# A nanobody against the helical surface of RbcX

A histidine, flanked by two glutamates and several nonpolar side chains, marked the helical site studied here. The target was RbcX, a RuBisCO assembly chaperone from Thermosynechococcus vestitus, and the binder was a nanobody.

Target sequence: MDVKHIAKQTTKTLISYLTYQAVRTVIGQLAETDPPRSLWLHQFTSQESIQDGERYLEALFREQPDLGFRILTVREHLAEMVADYLPEMLRAGIQQANLQQRCQQLERMTQVSEANVENSNLETPE

Starting nanobody: QVQLQESGGGLVQAGGSLRLSCTTSGFTSRKYVMSWFRQAPGEEREFVGEIWASGGFTRYADSVKGRFTISRDNAKNTFYLQMNSLKTEDTAVYYCARRSVLVISYRDPENYDPWGQGTQVTVSS

Structure prediction before any mutation:
């Protein structure tokens, strides 16, 4: 298992997601200040593949450089905030999610056992 | 802890000019937008304009567009509001305020922290 490779792929995925969130944030901001530009950016984003955030940004810079710079600014701040919380939230989140899965499985097993005991009590006269 | 202090207010004749300053007690990084608001007696605070720390983007309310200009001096941690062609309707207490670049609703005063204490601008006819 190559943990460094996993970390690199995780980072690449996170950058793509943060780019998408930055774009949505700017679209929302523009809806408050400049609805025609908000609509333009929404349509541009649907026409360009945002799955590759860096290629998306290259195309955006050719059309609307100011929006490109704005998205970089929003993305950078969002990444800084996520980075501050991510190690603790990831560790705690995995622990809580695992606990929930274990509890659900144990509840399922307990409900089966209670049904069996209930049927057995009805069938065992003493 | 960042603090904002406005200065430069005063009395000016209609048609005149005035420059307000907003000095910050710390660096304003790329993650913030600095805004100017104004409040006339009996009215709510009204957005005047803003400048983004990154890229120098500016935006202005329609009522001041073409007459007011916002600029910054990073070396002095100071933002300016240059007000030209002043009208009696521009009479108000002017505030500077800071918000995160993540904020969507720029008109909501609760999205700004900190605020300056304000400087009075009075435009006489």

Numbering is sequential along each chain, with no antibody scheme applied. Structures and outcomes alike were computed, not measured, with each effect reflecting how a predicted interface was rated.

Initially, that histidine, target His77, met the binder's Lys31 in CDR1 and Ser100, Val101 and Leu102 in CDR3. CDR2 lay against target Arg70 and its neighbours. Each variant was built on, and compared with, the best design so far, called the reference.

## 1. Phe57 to Tyr

Replacing Phe57 with Tyr in CDR2 was neither favored nor disfavored by the calculation. Phenylalanine had rested against target Asp66, Phe69 and Arg70, whereas tyrosine only grazed Arg70. Binder Ser54 and Ser100 also lost their hydrogen bonds to target Thr73 and His77, suggesting that these contacts were dispensable. The starting design remained the reference.

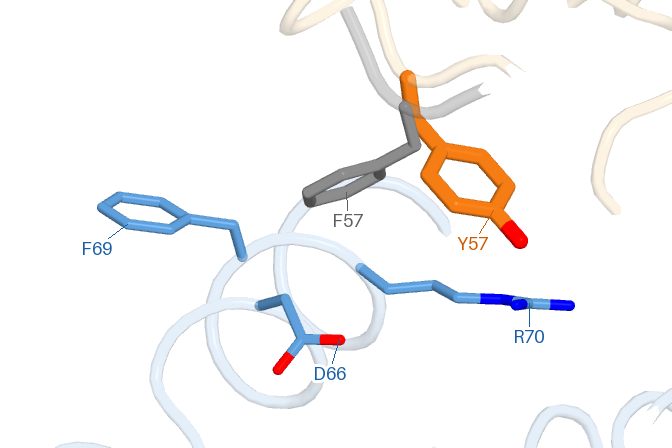
Phe57 to Tyr, with the old side chain gray, the new one orange, and target Asp66, Phe69 and Arg70 blue. These views use one predicted model apiece and draw its polar contacts as dashes; the text counts only contacts that most of the models share.

## 2. Ile104 to Ser

The CDR3 replacement Ile104 to Ser was disfavored and dropped. Isoleucine had covered target Gly28 and Gln29, but the serine variant could not be placed reliably. Glycine leaves a shallow hollow on a helix, which a small polar side chain probably fills poorly.

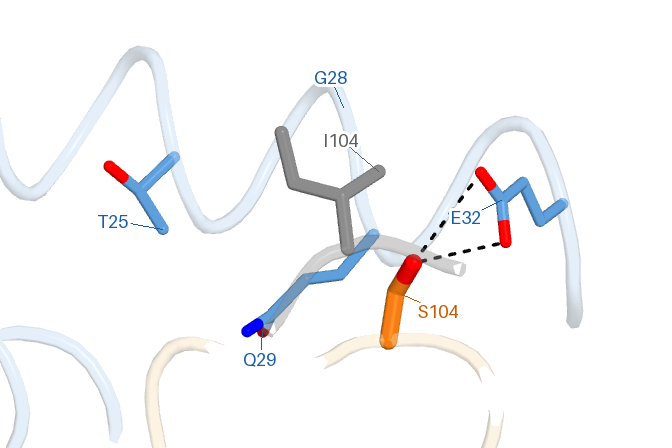
Ile104 to Ser, beside target Thr25, Gly28, Gln29 and Glu32.

## 3. Lys31 to Leu, Phe57 to His, Tyr106 to Leu

Together, Lys31 to Leu, Phe57 to His and Tyr106 to Leu were favored by the calculation and became the new reference. Lysine had touched only target His77, while leucine also reached Glu76 and Glu80. His57 merely brushed target Arg70. In CDR3, Leu106 exchanged tyrosine's packing against target Glu32 and Thr33 for a backbone hydrogen bond to Glu32.

Elsewhere, binder Ile104 shifted from target Gln29 to Thr25, and binder Ser54 left Thr73. Broader packing at position 31 may have helped, but no single replacement could be credited.

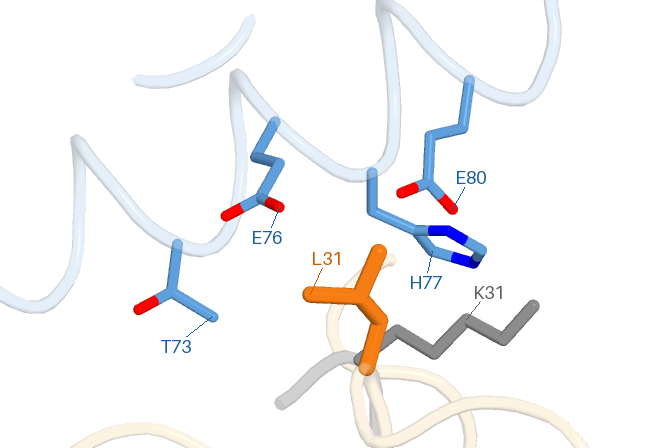
Lys31 to Leu, with target Thr73, Glu76, His77 and Glu80.

## 4. Leu31 to Tyr, Trp52 to Gln, Arg59 to His

A variant combining Leu31 to Tyr, Trp52 to Gln and Arg59 to His was disfavored and set aside. Tyr31 kept leucine's contacts and added hydrogen bonds to target Glu76 and Glu80, which also formed salt bridges with binder Arg30. In CDR2, Gln52 hydrogen-bonded to target Thr73 but lost tryptophan's contact with Val74, and position 59 moved from target Thr33 to Asp34. The CDR2 changes may have outweighed the new polar bonds.

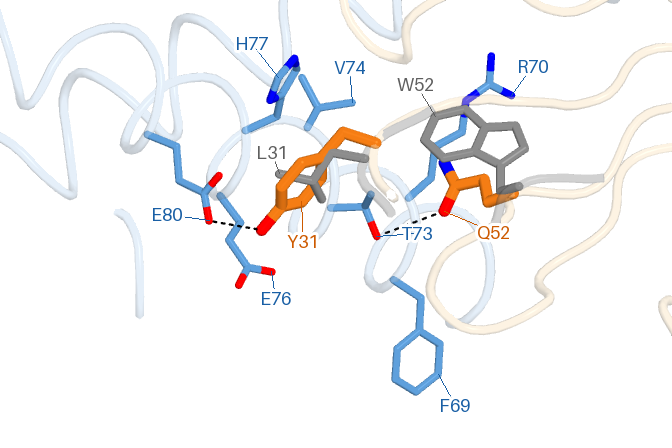
Leu31 to Tyr and Trp52 to Gln, with target residues including Arg70, Thr73, Val74, Glu76 and Glu80.

## 5. Leu31 to Gly, Leu106 to Tyr, Arg107 to Lys

Leu31 to Gly, Leu106 to Tyr and Arg107 to Lys proved strongly disfavored as a set, leaving the reference unchanged. No dependable arrangement emerged. Tyr106 restored a starting residue, and Lys107 conserved a charge near target Glu32. Glycine was therefore the likeliest cause, since it removed the side chain lying against target Glu76, His77 and Glu80.

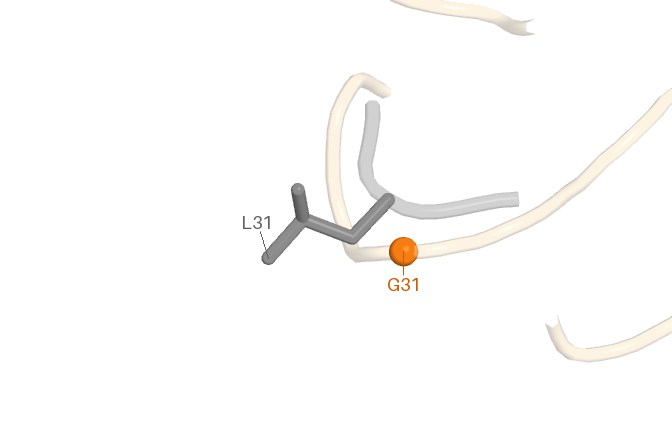
Leu31 to Gly, with the old binder laid onto the new pose and no target residue near enough to draw.

## 6. Val101 to Arg

When Val101 alone became Arg, the calculation strongly disfavored the variant, which was discarded. This CDR3 valine had nestled among target Thr73, Val74 and His77 and made a backbone hydrogen bond to Gln29. With arginine, the binder's position became uncertain, probably because a long, charged side chain did not fit that space.

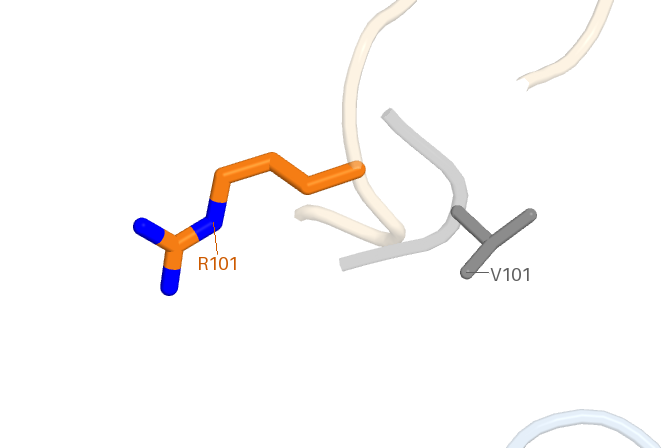
Val101 to Arg, with the old binder overlaid on the new pose and no target residue within drawing range.

## 7. Leu31 to Met

Leu31 to Met was slightly favored and carried forward. Methionine kept target Glu76 and His77 but lost Glu80, and binder Ser100 lost its hydrogen bond to His77. These contacts did not explain the small gain.

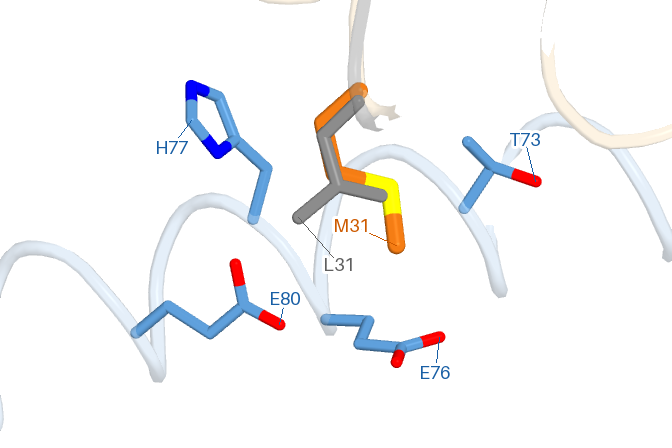
Leu31 to Met, near target Thr73, Glu76, His77 and Glu80.

## 8. Met31 to Tyr

Changing Met31 to Tyr gave a favored variant and a new reference. Tyrosine lay against target Glu76, His77 and Glu80 and hydrogen-bonded to Glu76. A broad ring with a hydroxyl plausibly suited a histidine bordered by carboxylates. In hindsight, this pointed to the CDR2 replacements as the liability in variant 4.

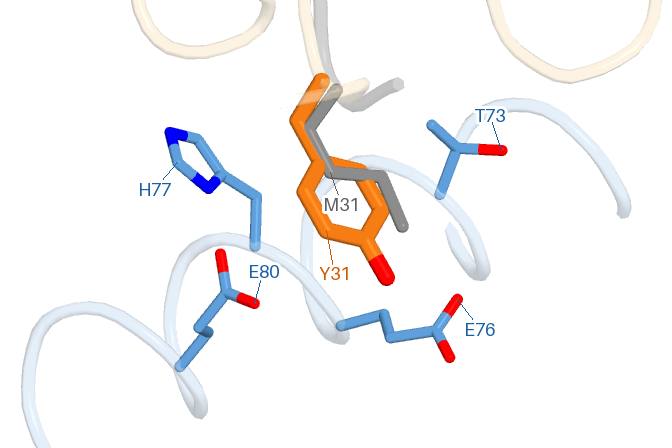
Met31 to Tyr, alongside target Thr73, Glu76, His77 and Glu80.

## 9. Arg107 to Ser

Arg107 to Ser in CDR3 left the calculation indifferent and was not kept. Arginine had only skimmed target Glu32, while serine made a backbone hydrogen bond to it. Such a bond may add little if it simply replaces one to water.

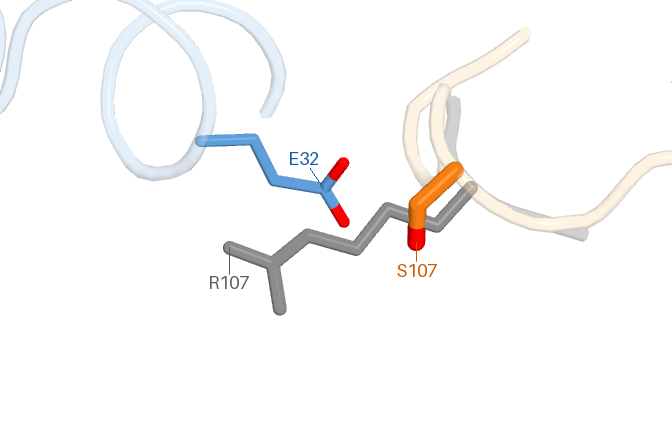
Arg107 to Ser, beside target Glu32.

## 10. Arg107 to Glu

Reversing the charge, Arg107 to Glu, made no appreciable difference either, and the reference stood. The new carboxylate sat close to target Glu32, where repulsion might have been expected. This position seemed tolerant of charge, perhaps because solvent screened it.

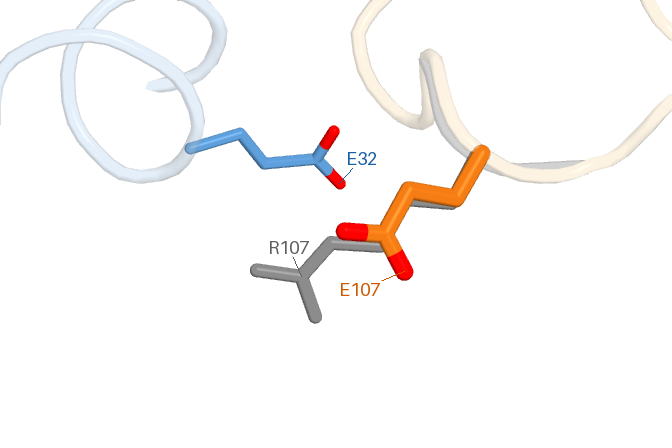
Arg107 to Glu, beside target Glu32.

## 11. Val103 to Ala, Ile104 to Lys, Asp108 to Asn

The CDR3 replacements Val103 to Ala, Ile104 to Lys and Asp108 to Asn were jointly disfavored and not retained. Ala103 preserved the backbone hydrogen bond to target Gln29, while Lys104 kept target Thr25 but lost Gly28. Position 108 made no lasting contact in either form.

Binder Ser105 and Arg107 gained hydrogen bonds to target Glu32, but binder Arg99 approached the similarly charged target Arg70. That repulsion or the uncovering of Gly28 could have contributed.

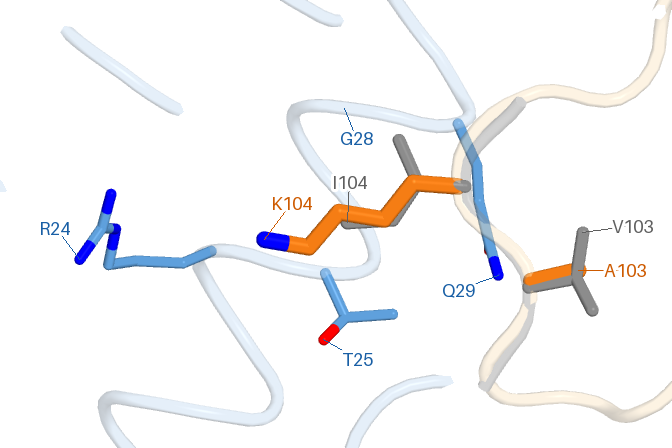
Ile104 to Lys and Val103 to Ala, with target Arg24, Thr25, Gly28 and Gln29.

## 12. Ser29 to Tyr, Tyr31 to Asp, Arg99 to His

With Ser29 to Tyr, Tyr31 to Asp and Arg99 to His, the design was heavily disfavored, and the reference stayed. The variant had no reliable placement. Binder Ser29 and Arg99 had made only glancing contact with target His77 and Gln29, respectively. Asp31 was a plausible cause, substituting a negative charge for the ring beside two target glutamates, although its effect was not isolated.

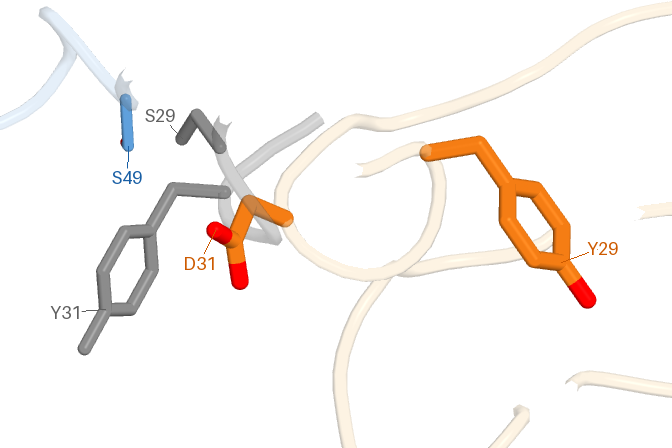
Tyr31 to Asp and Ser29 to Tyr, with the old binder laid onto the new pose and target Ser49 drawn.

## 13. Arg59 to Asn

Arg59 to Asn in CDR2 was disfavored by the calculation and left behind. Both residues touched target Thr33, so the cost may have arisen elsewhere. Binder His57 and Leu106 gained packing, but Tyr31 lost target Glu80, and binder Arg99 again neared target Arg70.

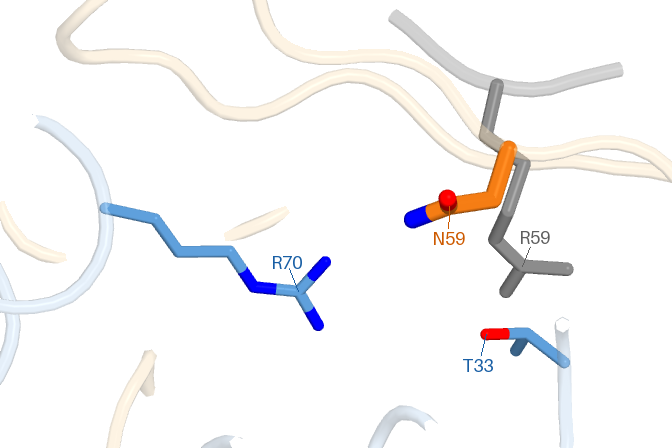
Arg59 to Asn, with target Thr33 and Arg70.

## 14. Leu102 to Tyr

Replacing Leu102 with Tyr in CDR3 was strongly disfavored, so leucine stayed. It had rested on target His77 and Leu78, whereas the tyrosine variant found no convincing position. The larger, more polar ring probably could not be accommodated there.

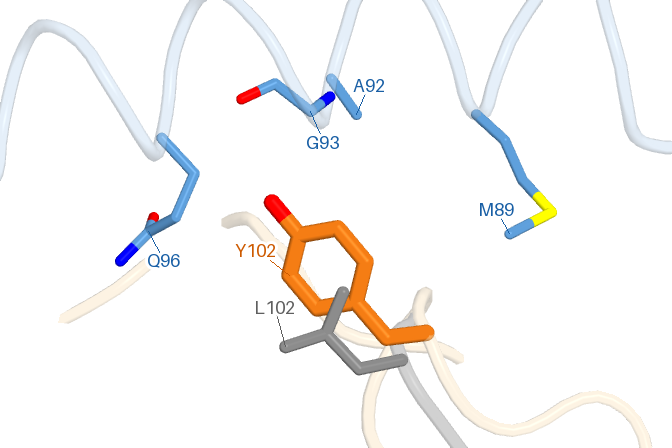
Leu102 to Tyr, with the old binder overlaid on the new pose and target Met89, Ala92, Gly93 and Gln96 drawn.

## What the predictions favored

The best design was variant 8, carrying Lys31 to Tyr, Phe57 to His and Tyr106 to Leu. The calculation favored it greatly over the start, although confidence in its predicted interface was moderate.

Final nanobody: QVQLQESGGGLVQAGGSLRLSCTTSGFTSRYYVMSWFRQAPGEEREFVGEIWASGGHTRYADSVKGRFTISRDNAKNTFYLQMNSLKTEDTAVYYCARRSVLVISLRDPENYDPWGQGTQVTVSS

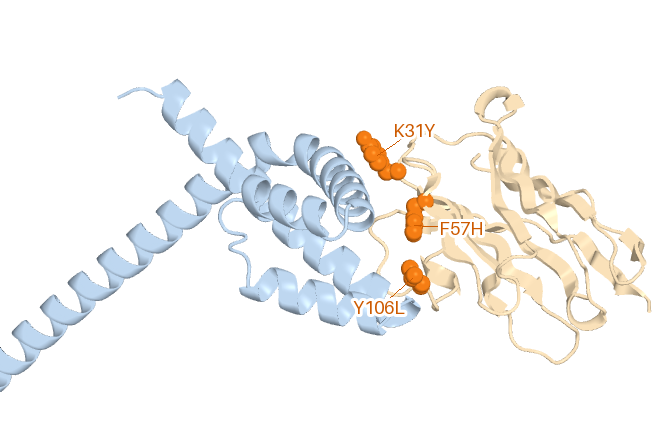
The final complex, with the target pale blue, the binder pale orange and side chains differing from the start as orange spheres.

Around target His77, the predictions favored aliphatic side chains at binder positions 101 and 102, and a tyrosine at 31 that also reached the flanking glutamates. Nonpolar Ile104 covered target Thr25 and Gly28, while backbone hydrogen bonds joined binder positions 101 and 103 to target Gln29, and 106 to target Glu32. In CDR2, the predictions favored keeping Arg59 against target Thr33 and, less certainly, the broad Trp52 ring over target Arg70, Thr73 and Val74.

Binder positions 57 and 107 appeared tolerant. The replacements to avoid were bulky charged or polar residues at 101 and 102 and a small polar one at 104. Combined variants also cautioned against lysine at 104 and glycine or aspartate at 31.